# Substitutions in a minibinder against a GST N-terminal domain-containing protein

The target is a bacterial GST N-terminal domain-containing protein.

Target sequence: MPYLEDHVLYYKKACPYCQKVMRFMEANKINLDLRDTLQPGNQNDLVHIGGKKQVPCLVIGSKPLYESDDIITYLTEKVR

Starting minibinder sequence: HLSVEERFEVMIREIRRIARRHPRVRRVARRYEEMYRELLREPVRRMRREGPSARRAALELLGEMIDSFADMLEEHGLDGERFLRRLMQ

In silico complex, binder last:
């Protein structure tokens, strides 16, 4: 699958919902920018864009999408 | 003073205590515990083989676990700062 431009997934390694999304992406060969929110710059960016530090969060352009199941649904439709 | 394993078990006991008091996070807290036990397996093995640098990595991962669970509590309207203070002394 091609690289998804203008998509950024904010995540944490020690988060089961983030692992669910990333495993889905790996299984479907979905490539996009991954940002670990343990890095303070990434966390600040996520809060600025989405209004909260909740992960996982898929940012599409400037629009945040929260909730792992909603993210997986979106990605499924995107790569169809 | 406490080993990595002892610190981990203190964290798990606190996670379980919170899950007992707040049923709405009970299922997600159980999934965090299951994932955390798996994630700690290899760092603990390396720590026992390799010494101080592996211990530092295991402690860093434990810190990530504590922070991540605290964030989950705040997402559910619970006091994540209290969780942090109890575990960080």
């Amino acid at each position: 699958m091609p690289y998804l431009e203008d998509h950024v997934l904010y995540y944490k390694k020690a988060c089961p919902y983030c692992q669910k999304v990333m495993r889905f992406m790996e299984a479907n060969k979905i490539n996009l920018d991954l940002r670990d929110t343990l890095q303070p710059g990434n966390q600040n960016d996520l809060v600025h864009i989405g209004g909260k530090k909740q992960v996982p969060c898929l940012v599409i352009g400037s629009k945040p999408l929260y909730e792992s199941d909603d993210i997986i649904t979106y990605l499924t439709e995107k790569v169809r | 003073h406490l080993s990595v394993e002892e610190r981990f078990e203190v964290m798990i006991r606190e996670i379980r205590r919170i899950a007992r008091r707040h049923p709405r996070v009970r299922r997600v807290a159980r999934r965090y515990e299951e994932m955390y036990r798996e994630l700690l397996r290899e760092p603990v093995r390396r720590m026992r083989r390799e010494g101080p640098s592996a211990r530092r990595a295991a402690l860093e991962l434990l810190g990530e676990m504590i922070d991540s669970f605290a964030d989950m509590l705040e997402e559910h309207g619970l006091d994540g700062e209290r969780f942090l203070r109890r575990l960080m002394q």

Every structure and outcome here is computed, and none rests on a binding measurement.

1. Q: If we make p.Met11Phe in binder helix 1, with p.Pro52Ser and p.Glu75Phe in helix 3, do we lose predicted affinity? A: Yes, it falls, and the start remains the best design so far. The variant adds two aromatic rings and removes a rigid proline and a negative charge. Neither design can be placed reliably on the target, so contacts cannot explain the loss.

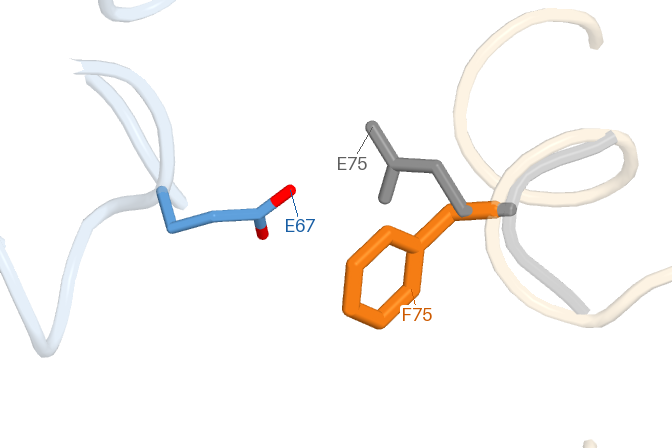
Binder substitution p.Glu75Phe with target Glu67, the old binder overlaid on the new pose; in close-ups the old side chain is gray, the new one orange and target residues blue. In every panel, a dashed line is a polar contact in that particular model; the text goes by what most predictions agree on, which may be fewer bonds.

2. Q: Does modelled binding survive p.Tyr36Leu, in helix 2, intact? A: No, it weakens, and the binder keeps Tyr36. Leucine is hydrophobic but lacks tyrosine's flat ring and hydroxyl. The ring may matter here, although the binding geometry is too uncertain to show how.

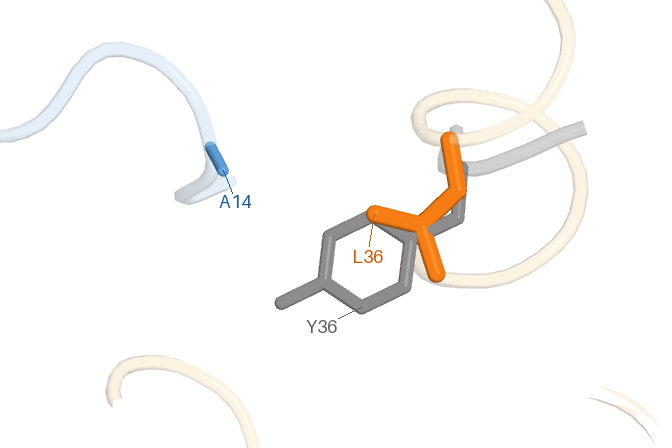
Binder substitution p.Tyr36Leu with target Ala14.

3. Q: In what direction, if any, would p.Ser68Asp, in helix 3, move predicted binding? A: Downward, so serine stays. A small neutral hydroxyl gives way to a carboxylate, which is costly to bury. That could account for the loss, but there are no dependable contacts to check it against.

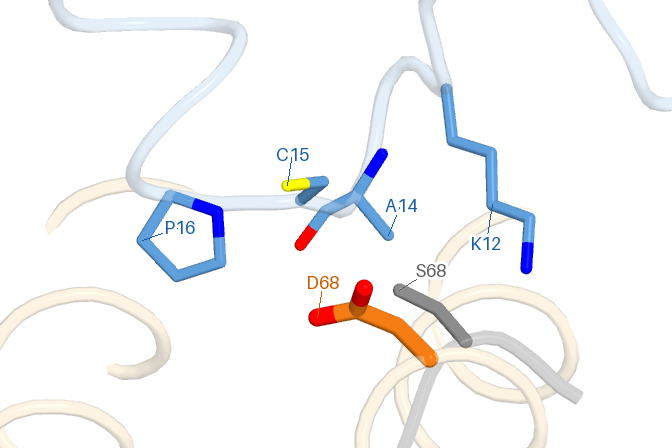
Binder substitution p.Ser68Asp with target Lys12, Ala14, Cys15 and Pro16.

4. Q: If we make p.Tyr32Ala and p.Met35Gln, both in helix 2, do we lose computed affinity? A: Yes, it falls, and both are dropped. The positions lie about one helical turn apart, so the pair strips nonpolar surface from one face. With the placement unresolved, neither substitution can be singled out.

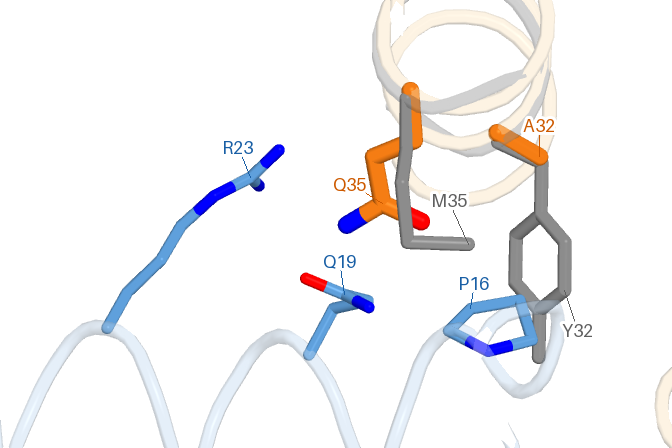
Binder substitutions p.Met35Gln and p.Tyr32Ala with target Pro16, Gln19 and Arg23, the old binder overlaid on the new pose.

5. Q: Does predicted binding survive p.Val28Ile in helix 2, with p.Ala54Ser and p.Glu75Gln in helix 3? A: Yes, about intact, though none is carried forward. The changes are mild: an extra carbon, an added hydroxyl and an amide in place of an acid. How the binder sits on the target remains unclear.

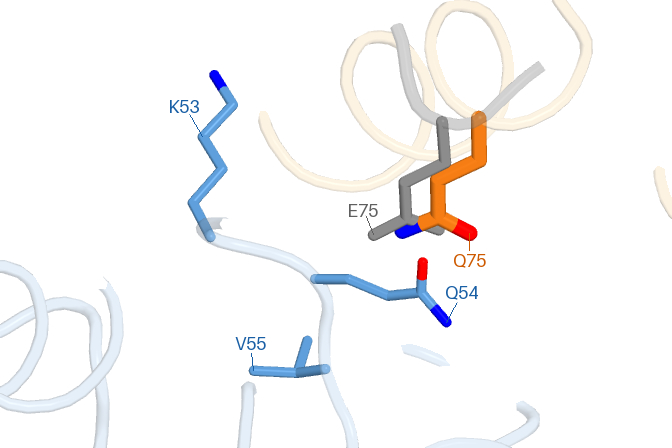
Binder substitution p.Glu75Gln with target Lys53, Gln54 and Val55.

6. Q: In what direction, if any, would p.Met65Trp, in helix 3, move modelled binding? A: Downward, and methionine is retained. A rigid double ring may fit poorly where a flexible chain can adapt, though neither model is certain enough to locate a clash.

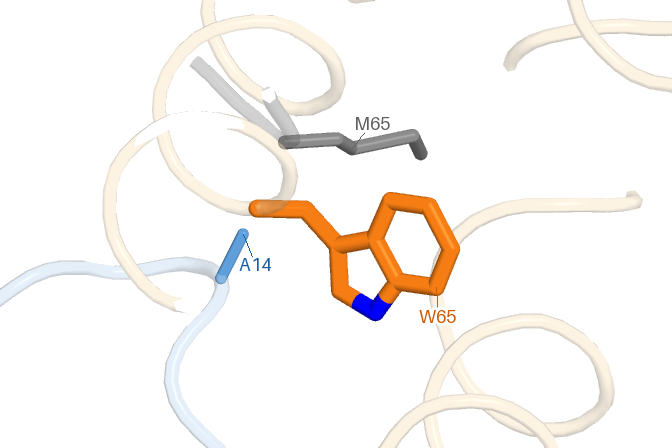
Binder substitution p.Met65Trp with target Ala14.

7. Q: If we make p.Tyr32Leu in helix 2, with p.Glu64Met and p.Glu75Ser in helix 3, do we lose predicted affinity? A: Yes, it falls, and the variant is set aside. The binder gives up an aromatic ring and two negative charges at once. No trustworthy contacts are available to separate these effects.

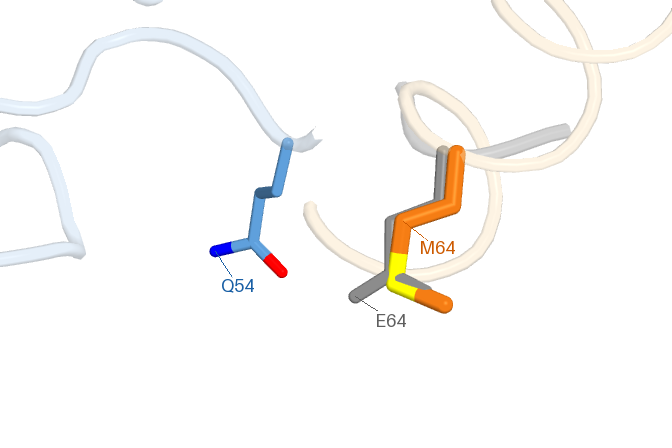
Binder substitution p.Glu64Met with target Gln54, the old binder overlaid on the new pose.

8. Q: Does computed binding survive p.Met11Phe in helix 1, with p.Val28Phe and p.Tyr36Asn in helix 2? A: No, it weakens, and none is kept. As in variant 2, binder position 36 loses its ring. The two added phenylalanines could equally be responsible, and the docking is too doubtful to decide.

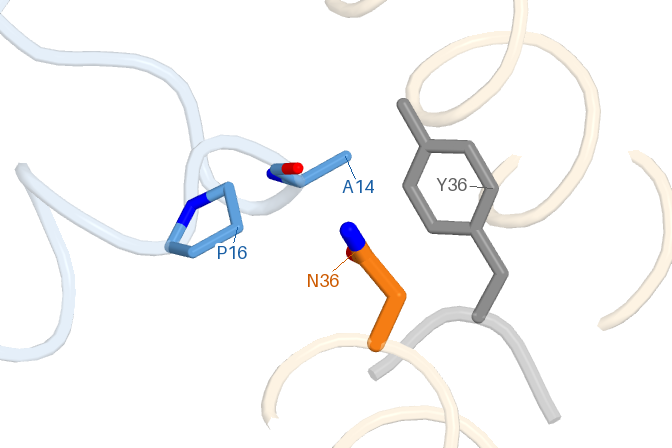
Binder substitution p.Tyr36Asn with target Ala14 and Pro16.

9. Q: In what direction, if any, would p.Asp71Leu and p.Glu75Asp, both in helix 3, move predicted binding? A: Downward, so both are discarded. One acid becomes hydrophobic and the other shorter, which could limit pairing with positive charges. Without a settled geometry, this is conjecture.

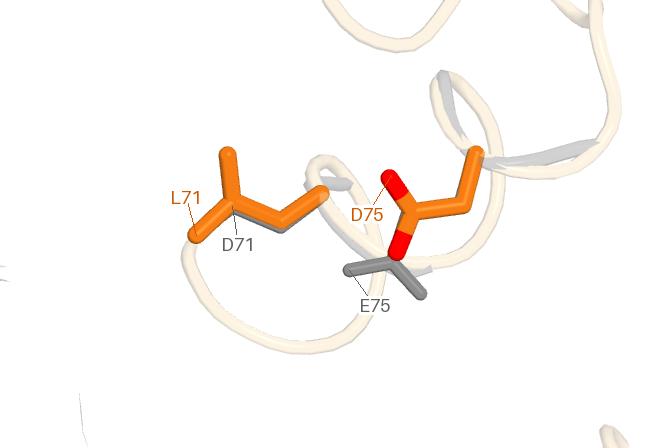
Binder substitutions p.Asp71Leu and p.Glu75Asp, the old binder overlaid on the new pose, with no target residue near enough to draw.

10. Q: If we make p.Tyr36Pro in helix 2 and p.Glu75Tyr in helix 3, do we lose modelled affinity? A: Yes, it falls, and neither is adopted. Proline lacks the backbone NH that helices use for hydrogen bonding, so it may distort helix 2. Its effect is not isolated, however, and the interface remains undefined.

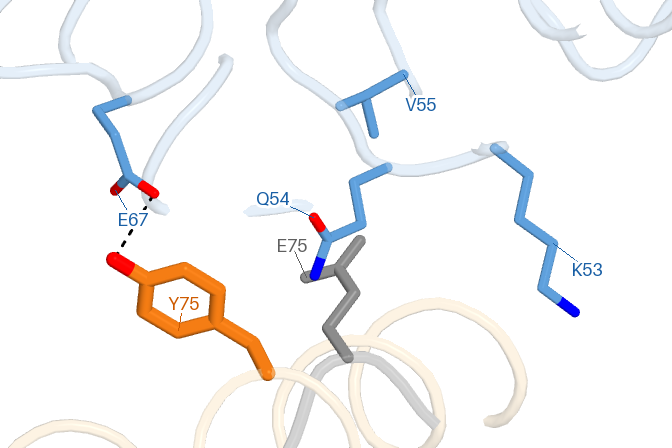
Binder substitution p.Glu75Tyr with target Lys53, Gln54, Val55 and Glu67.

11. Q: Does predicted binding survive p.Tyr32Trp, in helix 2, intact? A: No, it weakens, and tyrosine stays. Alanine and leucine at this position also appear in poorer variants, though alongside other substitutions. Tyrosine's size and shape may suit the site, an inference made without reliable contacts.

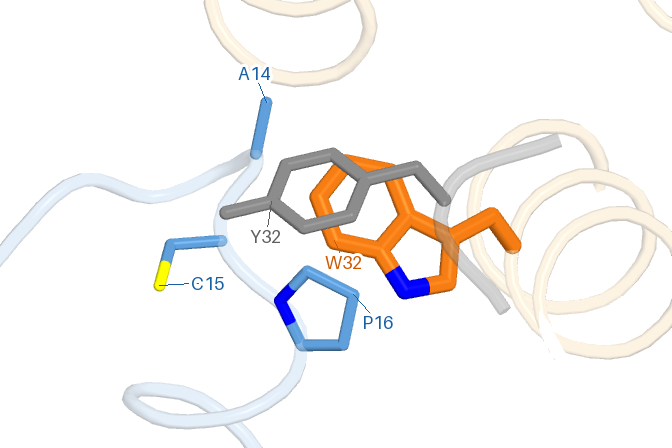
Binder substitution p.Tyr32Trp with target Ala14, Cys15 and Pro16.

12. Q: In what direction, if any, would p.Glu64Val and p.Ser68Trp, both in helix 3, move computed binding? A: Downward, leaving the start as the best design so far. Valine favors helices less than glutamate does, and tryptophan is far bulkier than serine. Either could hurt, and the uncertain placement cannot tell us which.

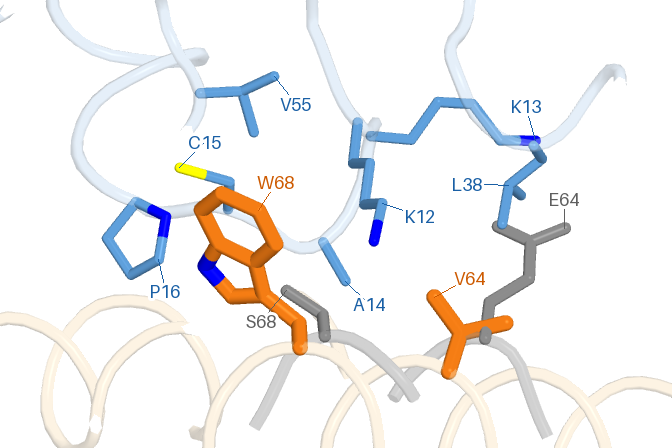
Binder substitutions p.Ser68Trp and p.Glu64Val with target Lys12 through Pro16, Leu38 and Val55.

13. Q: If we make p.Met35His, in helix 2, do we lose predicted affinity? A: No, we gain a great deal, and this becomes the best design so far. The binder now takes a well-defined position. Its His35 hydrogen-bonds to the backbone of target Lys13 and rests against Ala14 and Cys15 in the same loop, plus Pro16 and Gln19 in the adjoining helix. Histidine offers a compact ring and a hydrogen-bond donor, both absent from methionine's side chain, and that combination probably anchors it at this junction.

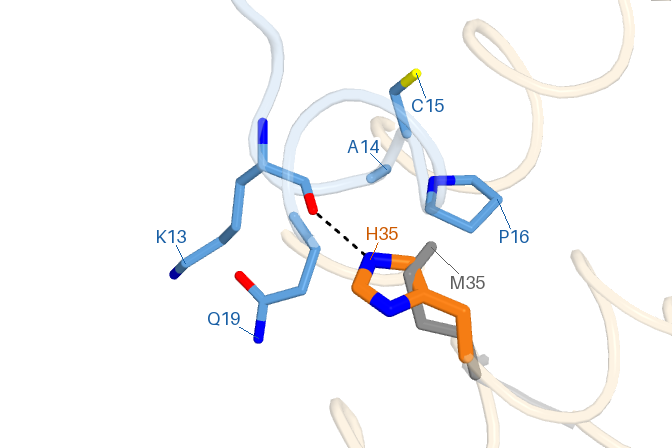
Binder substitution p.Met35His with target Lys13, Ala14, Cys15, Pro16 and Gln19.

14. Q: Does the modelled binding of variant 13 survive p.Arg31Asp in helix 2 and p.Leu84Arg in helix 4? A: Yes, and it improves, so both are carried forward. Binder Arg31 lies against target Pro16 and Tyr17, close to the like charge of target Lys20. Asp31 gives up the Pro16 contact and that repulsion, and hydrogen-bonds to Tyr17 while still touching it. Binder Leu84 has no consistent target contact, whereas Arg84 brings a positive charge near target Lys53. The contacts suggest Asp31 as the source of the gain, but no variant isolates it.

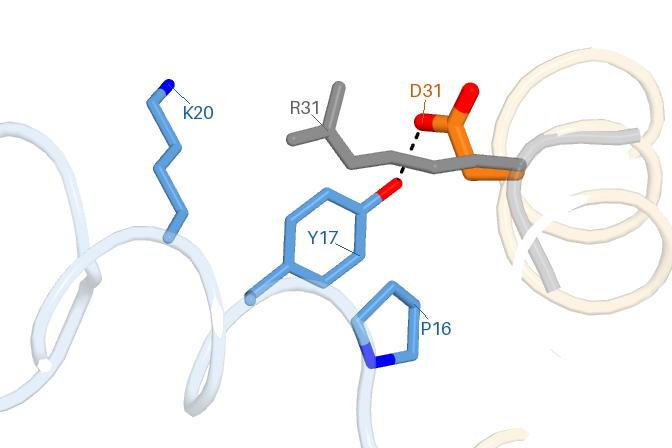
Binder substitution p.Arg31Asp with target Pro16, Tyr17 and Lys20.

15. Q: In what direction, if any, would p.Asp31Phe and p.Tyr36Val, both in helix 2, move predicted binding? A: Steeply downward, so variant 14 remains the best design so far. Before the change, binder Asp31 hydrogen-bonds to target Tyr17, and binder Tyr36 touches target Ala14 and hydrogen-bonds to its backbone. Afterward, the binder has no reliable placement. Neither new side chain can make those bonds, and valine may be too short to reach Ala14, but each substitution's share is unknown.

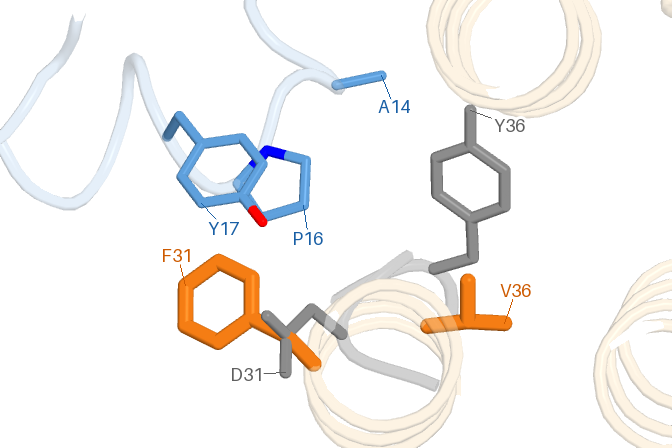
Binder substitutions p.Asp31Phe and p.Tyr36Val with target Ala14, Pro16 and Tyr17.

16. Q: If we make p.Val28Ile and p.Tyr36Phe in helix 2, with p.Glu75Asn in helix 3, do we lose computed affinity? A: No, we gain it, and all three join the best design so far. Each position keeps its target partner: Ile28 meets Tyr17, Phe36 meets Ala14 and Asn75 meets Gln54. Binder Leu39 also comes into contact with Ala14. The hydrogen bond from binder position 36 to Ala14 disappears, as does one that binder His35 makes to target Gln19 in variant 14. Better nonpolar packing may outweigh these losses, though the credit belongs to the three substitutions together.

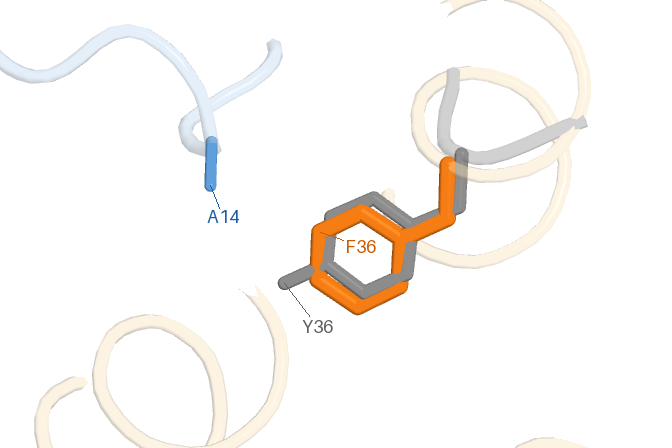
Binder substitution p.Tyr36Phe with target Ala14.

17. Q: Does predicted binding survive p.His35Val, in helix 2, intact? A: No, it weakens, and histidine stays. Binder Val35 reaches only target Pro16, losing the hydrogen bond to the Lys13 backbone and the contacts with Ala14, Cys15 and Gln19. Binder Tyr32 also trades target Tyr17 for Cys15. A short, nonpolar side chain apparently cannot span the junction as histidine does.

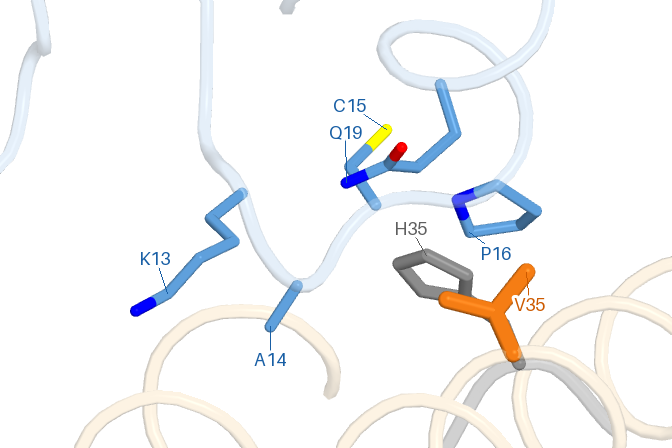
Binder substitution p.His35Val with target Lys13, Ala14, Cys15, Pro16 and Gln19.

The best design overall is variant 16, which is predicted to bind far better than the start, through a confidently modelled interface. It carries p.Val28Ile, p.Arg31Asp, p.Met35His, p.Tyr36Phe, p.Glu75Asn and p.Leu84Arg.

Final sequence: HLSVEERFEVMIREIRRIARRHPRVRRIARDYEEHFRELLREPVRRMRREGPSARRAALELLGEMIDSFADMLENHGLDGERFRRRLMQ

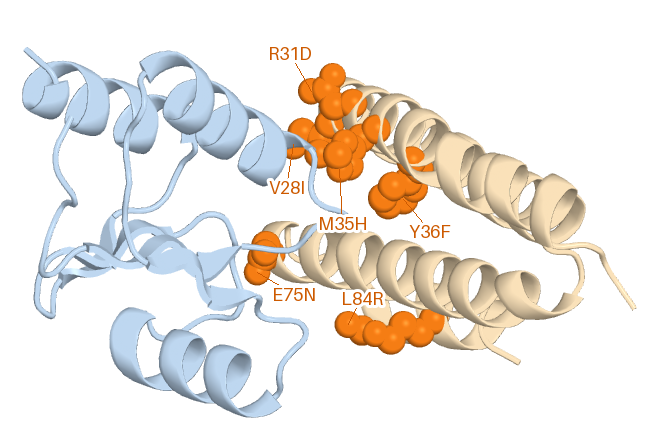
The whole final complex, with the target pale blue, the binder pale orange and side chains that differ from the start as orange spheres.

The predictions favor a binder whose helix 2 covers the target from Lys13 to Gln19. The clearest preference is histidine at binder position 35, where it both packs and bonds to the target backbone. Around it, the favored design has Ile28 and a hydrogen-bonding Asp31 against target Tyr17, Tyr32 across target Pro16 and Tyr17, and Leu39 on target Lys13 and Ala14. Binder position 36 appears to want an aromatic ring against Ala14, with the hydroxyl dispensable.

Helix 3 supplies mostly polar partners, a reading based more on the final model than on isolated substitutions. The binder's small Ser68 hydrogen-bonds to the backbone of target Ala14. Its Asp71 forms salt bridges with target Lys12 and Lys53, and its Glu74 also pairs with Lys53. Binder Glu64 and Asn75 lie against target Leu38 and Gln54, respectively.

Among single substitutions in the binder, the predictions disfavor valine at 35 and, in the starting design, tryptophan at 32 or 65, leucine at 36 and aspartate at 68. They strongly disfavor phenylalanine at 31 combined with valine at 36. More tentatively, they favor keeping positive charge off binder position 31, where it would sit beside target Lys20.